Shaping a nanobody around a glutaredoxin's tryptophan

A tryptophan sits in a loop just ahead of the Cys-Gly-Tyr-Cys motif of our target, a glutaredoxin domain-containing protein from Aquirhabdus. The binder is a nanobody, and both chains are numbered sequentially as shown. All structures and binding outcomes here come from computation, and none has been measured.

Target: MNRPSFSTVVLILLVSFGAYHWWNKQHAQTLIAQNDSTQDMDSVRANNAARQGREVIHLYTATWCGYCKHLKASLDASGAPYLDHDVENSVEGKRYAEENHISGVPVTVVGHETVDGLDVDRLQSVFYHAGYDVKGLEM

Starting nanobody: QVQLVESGGGLVQAGDSLRLSCAASGRTFSIDSMGWFRQAPGKERERVASIILIGDTTDYADSVKGRFTISRDNAKRTLYLQMNTLKPEDTAVYYCAALDISGNIYWGQGTQVTVSS

The predicted pose of the binder on its target:
Amino acid sequence: MNRPSFSTVVLILLVSFGAYHWWNKQHAQTLIAQNDSTQDMDSVRANNAARQGREVIHLYTATWCGYCKHLKASLDASGAPYLDHDVENSVEGKRYAEENHISGVPVTVVGHETVDGLDVDRLQSVFYHAGYDVKGLEM
Amino acid sequence: QVQLVESGGGLVQAGDSLRLSCAASGRTFSIDSMGWFRQAPGKERERVASIILIGDTTDYADSVKGRFTISRDNAKRTLYLQMNTLKPEDTAVYYCAALDISGNIYWGQGTQVTVSS
């Protein structure tokens, strides 16, 4: 005897939500492992800065963000190392974006300082106090 | 601020073409990049195509390369997505997005595209 019931639909929905959350957990764990393996050069530079007692530059970016690309180019040209956290594709980028309810990119974090977007004066100040003379921040 | 309004969605057959439009208004002079995103029921929103306005640098998701083309008309403040050889898996709500030079992201309300077999 089949009972086409509210209870059967609820159980199907609960199983579906459980599978979705389980898949998201597995996918996130996979992205963590992949992210660790693909950040070798940026991670090496950031770890060297930390070993020298400097604050590490953290960028929260998106691939379609033109200013994010410009900011990274300016840091690269100035020899200032950083960790790039893609807010759409990396585990740390997604975590930060969700927990902090960010409304845009880039977000730059150095120590306790956070700079939203392209505030060139604040970025120059935060980078200078972290020991870097970064040029070309204006677009 | 910036307002984005999508249009051009609808119901089409597999293999058909469709062109989406996104009209931008407000303080559009400060836009740095624009893109098309889509979200199918039960899936996360994904980037379909994007353009960085300085240099007209375009990029596409692998699933749409060769079929979709992003373009814009600066005089009309309009972004386009030409979608050729449509497949049922292209069925989604399509969103226009813009990023300004301050880092703010603006989203349109979306337009439904449905591709039937």

That tryptophan is the target's Trp64. At the start, the nanobody surrounds it with framework residues Phe37 and Arg47 and CDR3 residues Ala97, Leu99 and Ile105. Each step makes substitutions in the nanobody and is compared with the parent, the best design so far.

Q: What comes of changing aspartate 32 to tryptophan and serine 33 to valine in CDR1, with glycine 103 to serine in CDR3?

A: Predicted binding is far weaker, and no reliable pose emerges. In the parent, Ser33 hydrogen-bonds to the backbone of target Trp64, and Gly103 pairs backbone to backbone with target Val105. Valine lacks serine's hydroxyl, but any of the substitutions could be responsible.

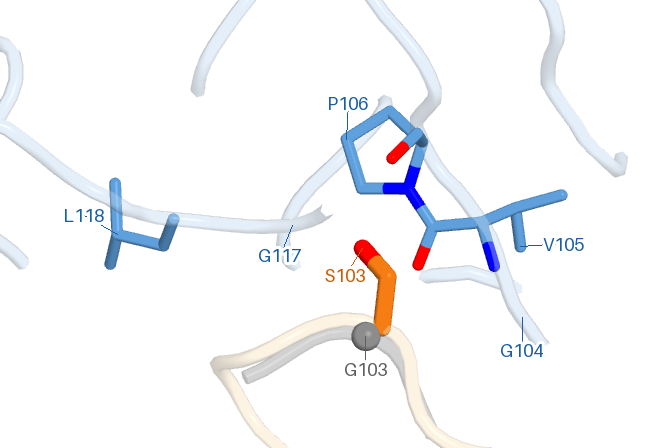
Glycine 103 to serine, overlaid on the parent's pose near target Gly104, Val105 and Pro106, with old side chains gray, new ones orange and the target blue. Here and below, any dashes link polar atoms that lie close in one sampled model; the text follows the consensus of the predictions, so the two can differ.

Q: What about aspartate 56 to glycine and threonine 57 to serine in CDR2, with alanine 98 to methionine in CDR3?

A: This design ranks higher and becomes the parent. Positions 56 and 57 make no lasting target contact, and residue 98 only grazes target Trp64 before and after, so the contacts leave the gain unexplained.

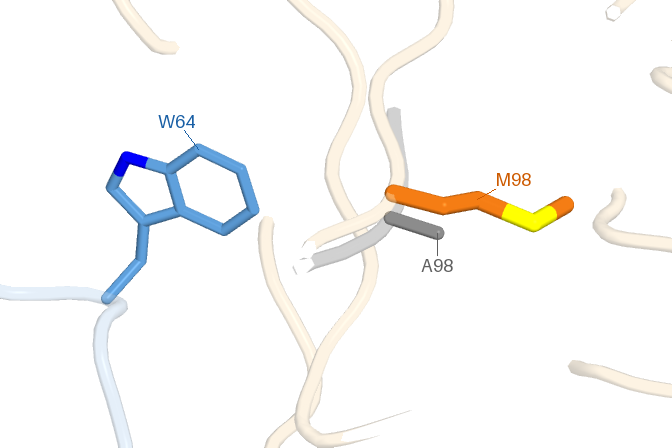
Alanine 98 to methionine beside target Trp64.

Q: Suppose we change leucine 99 to valine in CDR3?

A: The substitution is expected to hurt, so the parent stays. Leucine rests against target Trp64, Cys65 and Val105. Valine keeps only Trp64, which the nanobody's Ser50 now also presses against. The shorter side chain probably leaves this hydrophobic spot underfilled.

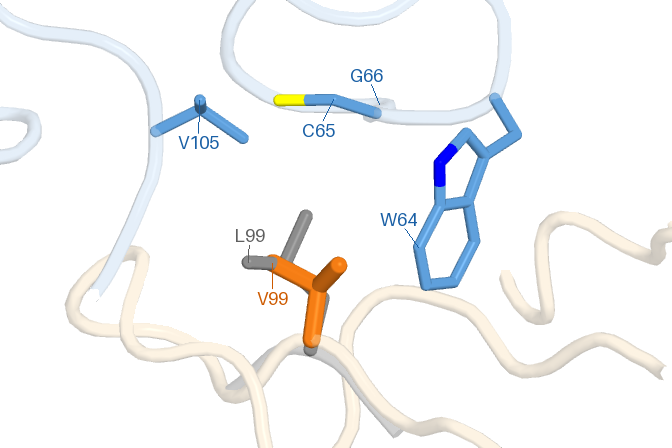
Leucine 99 to valine among target Trp64, Cys65, Gly66 and Val105.

Q: How does isoleucine 52 to asparagine in CDR2 fare alongside glycine 103 to tyrosine and isoleucine 105 to leucine in CDR3?

A: The variant ranks far lower and cannot be placed with confidence. The parent's Ile52 lies against target Gly66 and Lys69, while Ile105 covers target Trp64 and Gly104 and bonds through its backbone to target Ser103. Lost nonpolar contact or crowding at position 103 could each contribute.

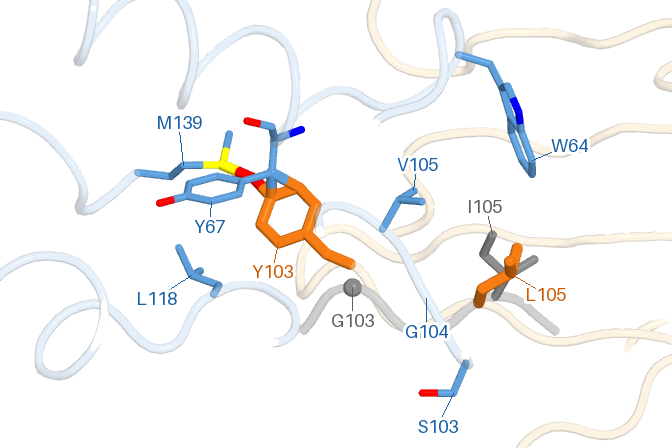
Glycine 103 to tyrosine and isoleucine 105 to leucine near target Trp64, Ser103, Gly104 and Val105.

Q: And serine 33 to tyrosine in CDR1, with serine 50 to tryptophan in CDR2?

A: The pair is predicted to destabilize the complex greatly, leaving no dependable pose. Both serines adjoin target Trp64, Ser33 closely and Ser50 lightly, so there may be no room for large rings.

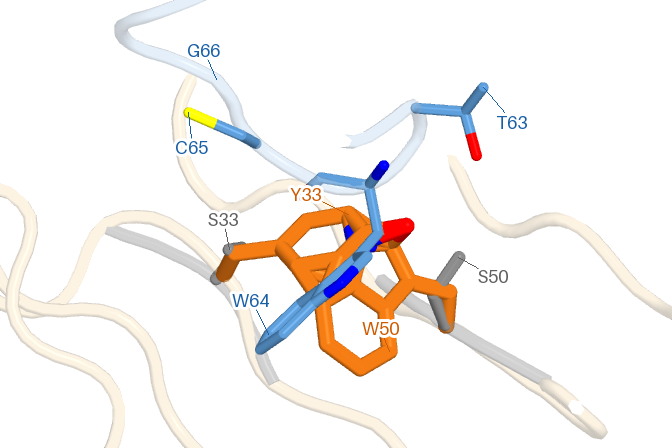
Serine 33 to tyrosine and serine 50 to tryptophan, overlaid on the parent's pose near target Trp64 and Cys65.

Q: What does leucine 99 to isoleucine do?

A: Predicted binding is far stronger, and this becomes the parent. Isoleucine holds target Trp64 and Cys65 but gives up target Val105, which the nanobody's Ile105 now contacts. It plausibly combines a better-fitting branch with the length to reach Cys65, which valine lacks.

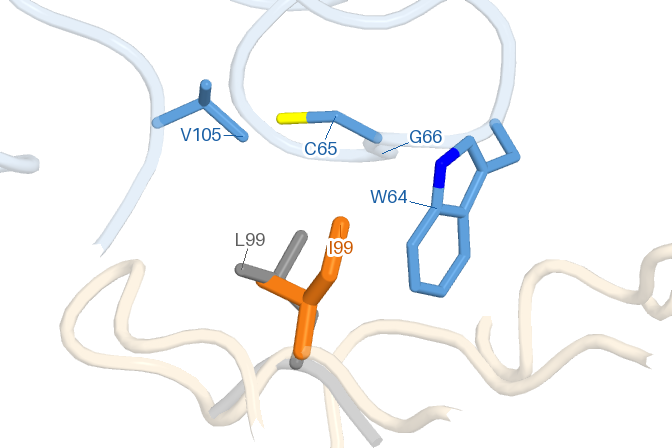
Leucine 99 to isoleucine among target Trp64, Cys65, Gly66 and Val105.

Q: Next door in CDR3, what of aspartate 100 to alanine?

A: It ranks about the same, and the parent is kept. The pose shifts, but neither residue holds a persistent target contact, suggesting that this charge matters little.

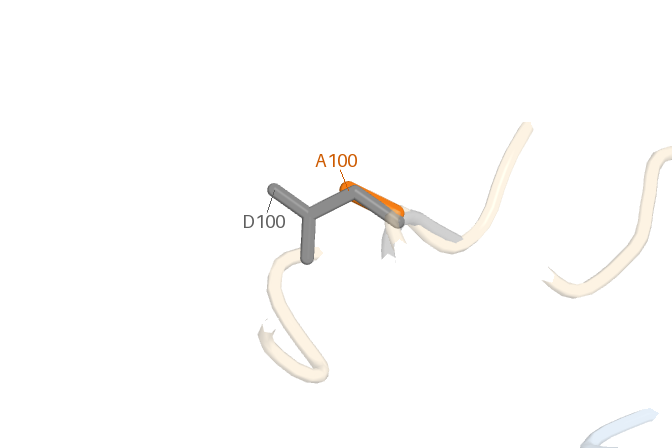
Aspartate 100 to alanine, with the parent overlaid on the new pose and no target residue near enough to draw.

Q: What happens with serine 33 to isoleucine alone?

A: The nanobody is predicted to bind far worse and has no trustworthy pose. Serine both nestles against target Trp64 and bonds to its backbone. Isoleucine is bulkier and has no hydroxyl, so this position probably needs small size, the hydrogen bond, or both.

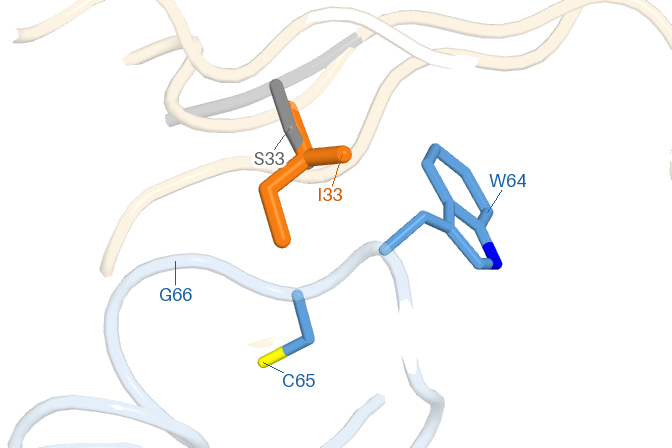
Serine 33 to isoleucine, overlaid on the parent's pose near target Trp64, Cys65 and Gly66.

Q: Where do leucine 53 to phenylalanine in CDR2 and isoleucine 101 to tyrosine in CDR3 take us?

A: Together they are expected to help, and both carry forward. Position 53 has no stable target contact, and residue 101 only brushes target Leu118 in either form. Nothing in these contacts accounts for the improvement.

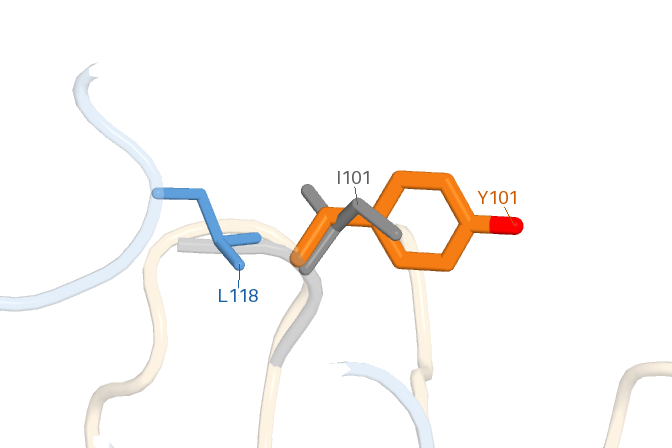
Isoleucine 101 to tyrosine beside target Leu118.

Q: Within CDR3, what if we change methionine 98 to alanine and isoleucine 105 to threonine?

A: The design ranks far lower, with its placement uncertain. Met98 merely skims target Trp64, whereas Ile105 lies across target Trp64, Gly104 and Val105. Smaller, polar threonine is the likelier cause, since earlier designs hold a pose with Ala98, but this step cannot separate them.

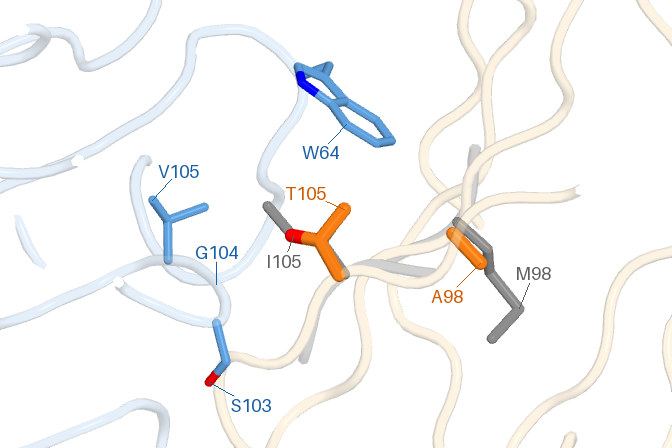
Isoleucine 105 to threonine and methionine 98 to alanine near target Trp64, Ser103, Gly104 and Val105.

Q: How about aspartate 32 to serine and glycine 35 to aspartate in CDR1, plus glycine 103 to leucine?

A: Predicted binding is much weaker, and the nanobody adopts a different pose. The parent's Asp32 hydrogen-bonds to the backbone of target Gly66 and Tyr67, near the start of a helix, a setting that generally suits a carboxylate. Ser32 loses those bonds, and position 35 loses its light touch on target Trp64. Leu103 abandons target Val105 for target Ala46, Asn47, Ala50 and Val56.

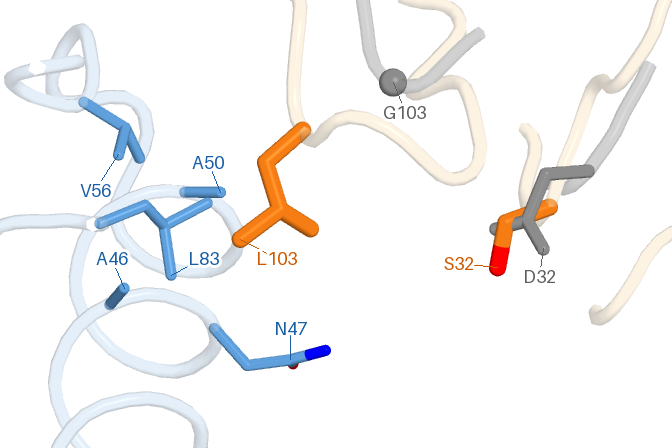
Glycine 103 to leucine and aspartate 32 to serine, with the parent overlaid on the new pose, near target Ala46, Asn47, Ala50 and Val56.

Q: What follows from aspartate 32 to asparagine, serine 33 to methionine and isoleucine 99 to methionine?

A: These are expected to hurt badly, and no convincing pose is found. The parent's residues here grip the target from Trp64 to Tyr67. The variant removes a charge, a hydroxyl and a branched shape at once, so their separate costs are unknown.

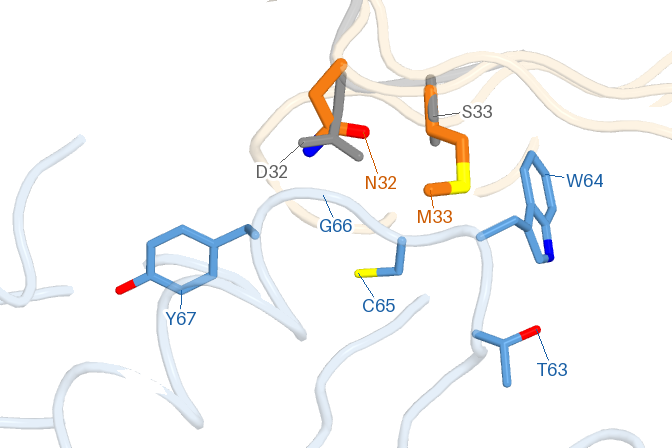
Aspartate 32 to asparagine and serine 33 to methionine, overlaid on the parent's pose near target Trp64, Cys65, Gly66 and Tyr67.

Q: Back in CDR3, what about alanine 97 to phenylalanine with tyrosine 101 to isoleucine?

A: A far lower ranking results, without a credible pose. Ala97 sits against target Trp64, where a phenyl ring may collide. Undoing Tyr101, at the edge of target Leu118, may also cost something, although earlier parents hold their pose with isoleucine there.

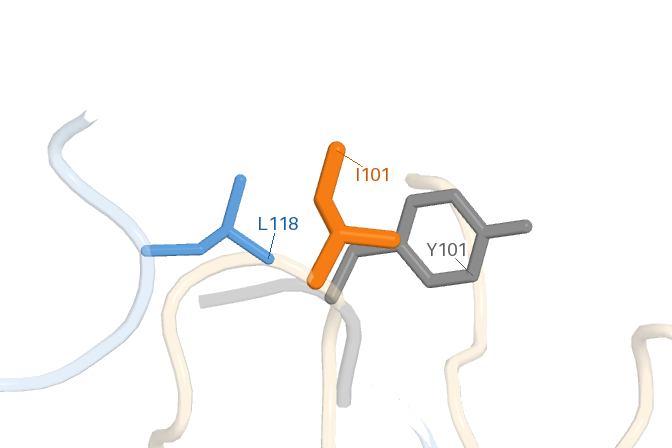
Tyrosine 101 to isoleucine beside target Leu118.

Q: Suppose we pair tyrosine 101 to arginine with glycine 103 to asparagine?

A: The nanobody is predicted to bind much worse. Yet Arg101 leans on and hydrogen-bonds to target Tyr67. Asn103 keeps the backbone bond to target Val105, bonds to the backbone of target Pro106, and touches target Gly104, Val105 and Gly117. These contacts do not explain the loss, though burying polar groups or straining the loop might.

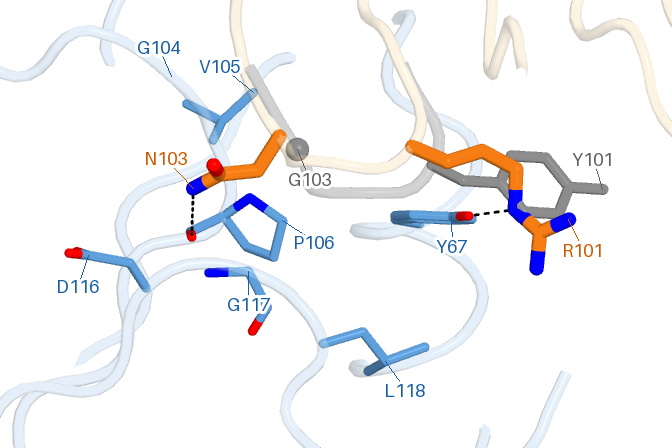
Glycine 103 to asparagine and tyrosine 101 to arginine near target Tyr67, Val105, Pro106 and Gly117.

Q: What is the effect of serine 50 to glycine, tyrosine 101 to tryptophan and, also in CDR3, serine 102 to proline?

A: The combination is predicted to destabilize the complex greatly. Trp101 settles against target Leu118 and Met139, Pro102 gains a backbone bond with target Leu118, and the nanobody's Arg47 bonds to target Thr63. Position 50 loses only slight contact with target Trp64. Again, added contacts do not guarantee a better prediction.

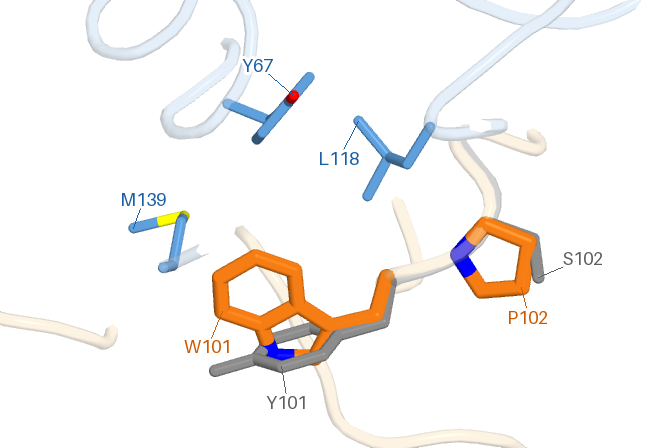
Tyrosine 101 to tryptophan and serine 102 to proline near target Tyr67, Leu118 and Met139.

Q: And serine 50 to methionine with tyrosine 101 to arginine and, in the same loop, asparagine 104 to leucine?

A: Predicted binding is far weaker, and the pose is unresolved. In the parent these residues only skirt the target, at Trp64, at Leu118, and at Ser103 and Gly104 respectively. Methionine might crowd the tryptophan, but such faint contacts identify no cause.

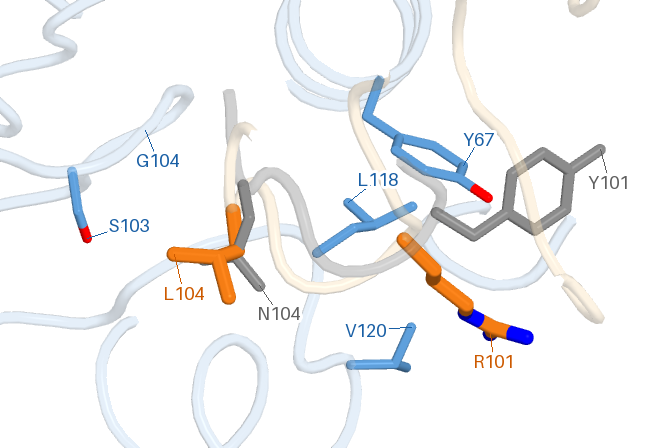
Tyrosine 101 to arginine and asparagine 104 to leucine near target Tyr67, Ser103, Gly104 and Leu118.

The best design is therefore the parent carrying Phe53, Gly56, Ser57, Met98, Ile99 and Tyr101. It ranks far higher than the start and has a confidently predicted interface.

Final nanobody: QVQLVESGGGLVQAGDSLRLSCAASGRTFSIDSMGWFRQAPGKERERVASIIFIGGSTDYADSVKGRFTISRDNAKRTLYLQMNTLKPEDTAVYYCAMIDYSGNIYWGQGTQVTVSS

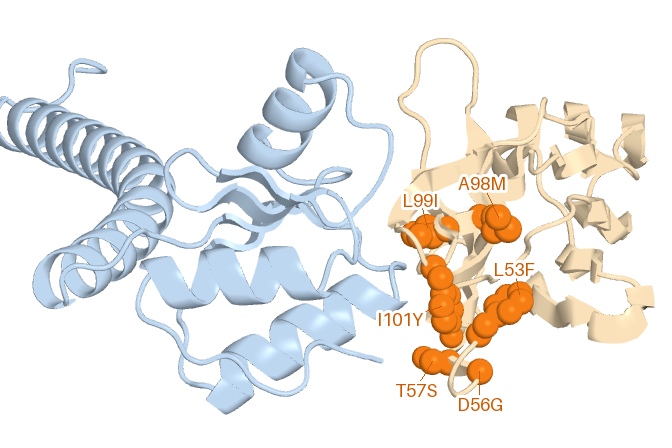
The final complex, with the target pale blue, the nanobody pale orange and side chains that differ from the start as orange spheres.

For this target, the predictions favor a snug, largely nonpolar cradle for Trp64, built from the nanobody's Phe37, Arg47, small Ala97, Ile99 and Ile105. At position 99, isoleucine outranks leucine, and leucine outranks valine. Around the cradle, Ser33 and Asp32 bond to the target's backbone, while Gly103 and Ile105 pair with the backbone of target Val105 and Ser103. The nanobody's Ile52 covers target Gly66 and Lys69, and its Glu44 forms a salt bridge with target Lys94.

The predictions argue against bulk at nanobody position 33 and a shorter side chain at 99. More tentatively, since these substitutions come only in groups, they disfavor large residues at 50 and 97, polar ones at 52 and 105, and replacing Asp32 or Gly103. Close fit around the tryptophan appears to count for more than extra contacts at the rim.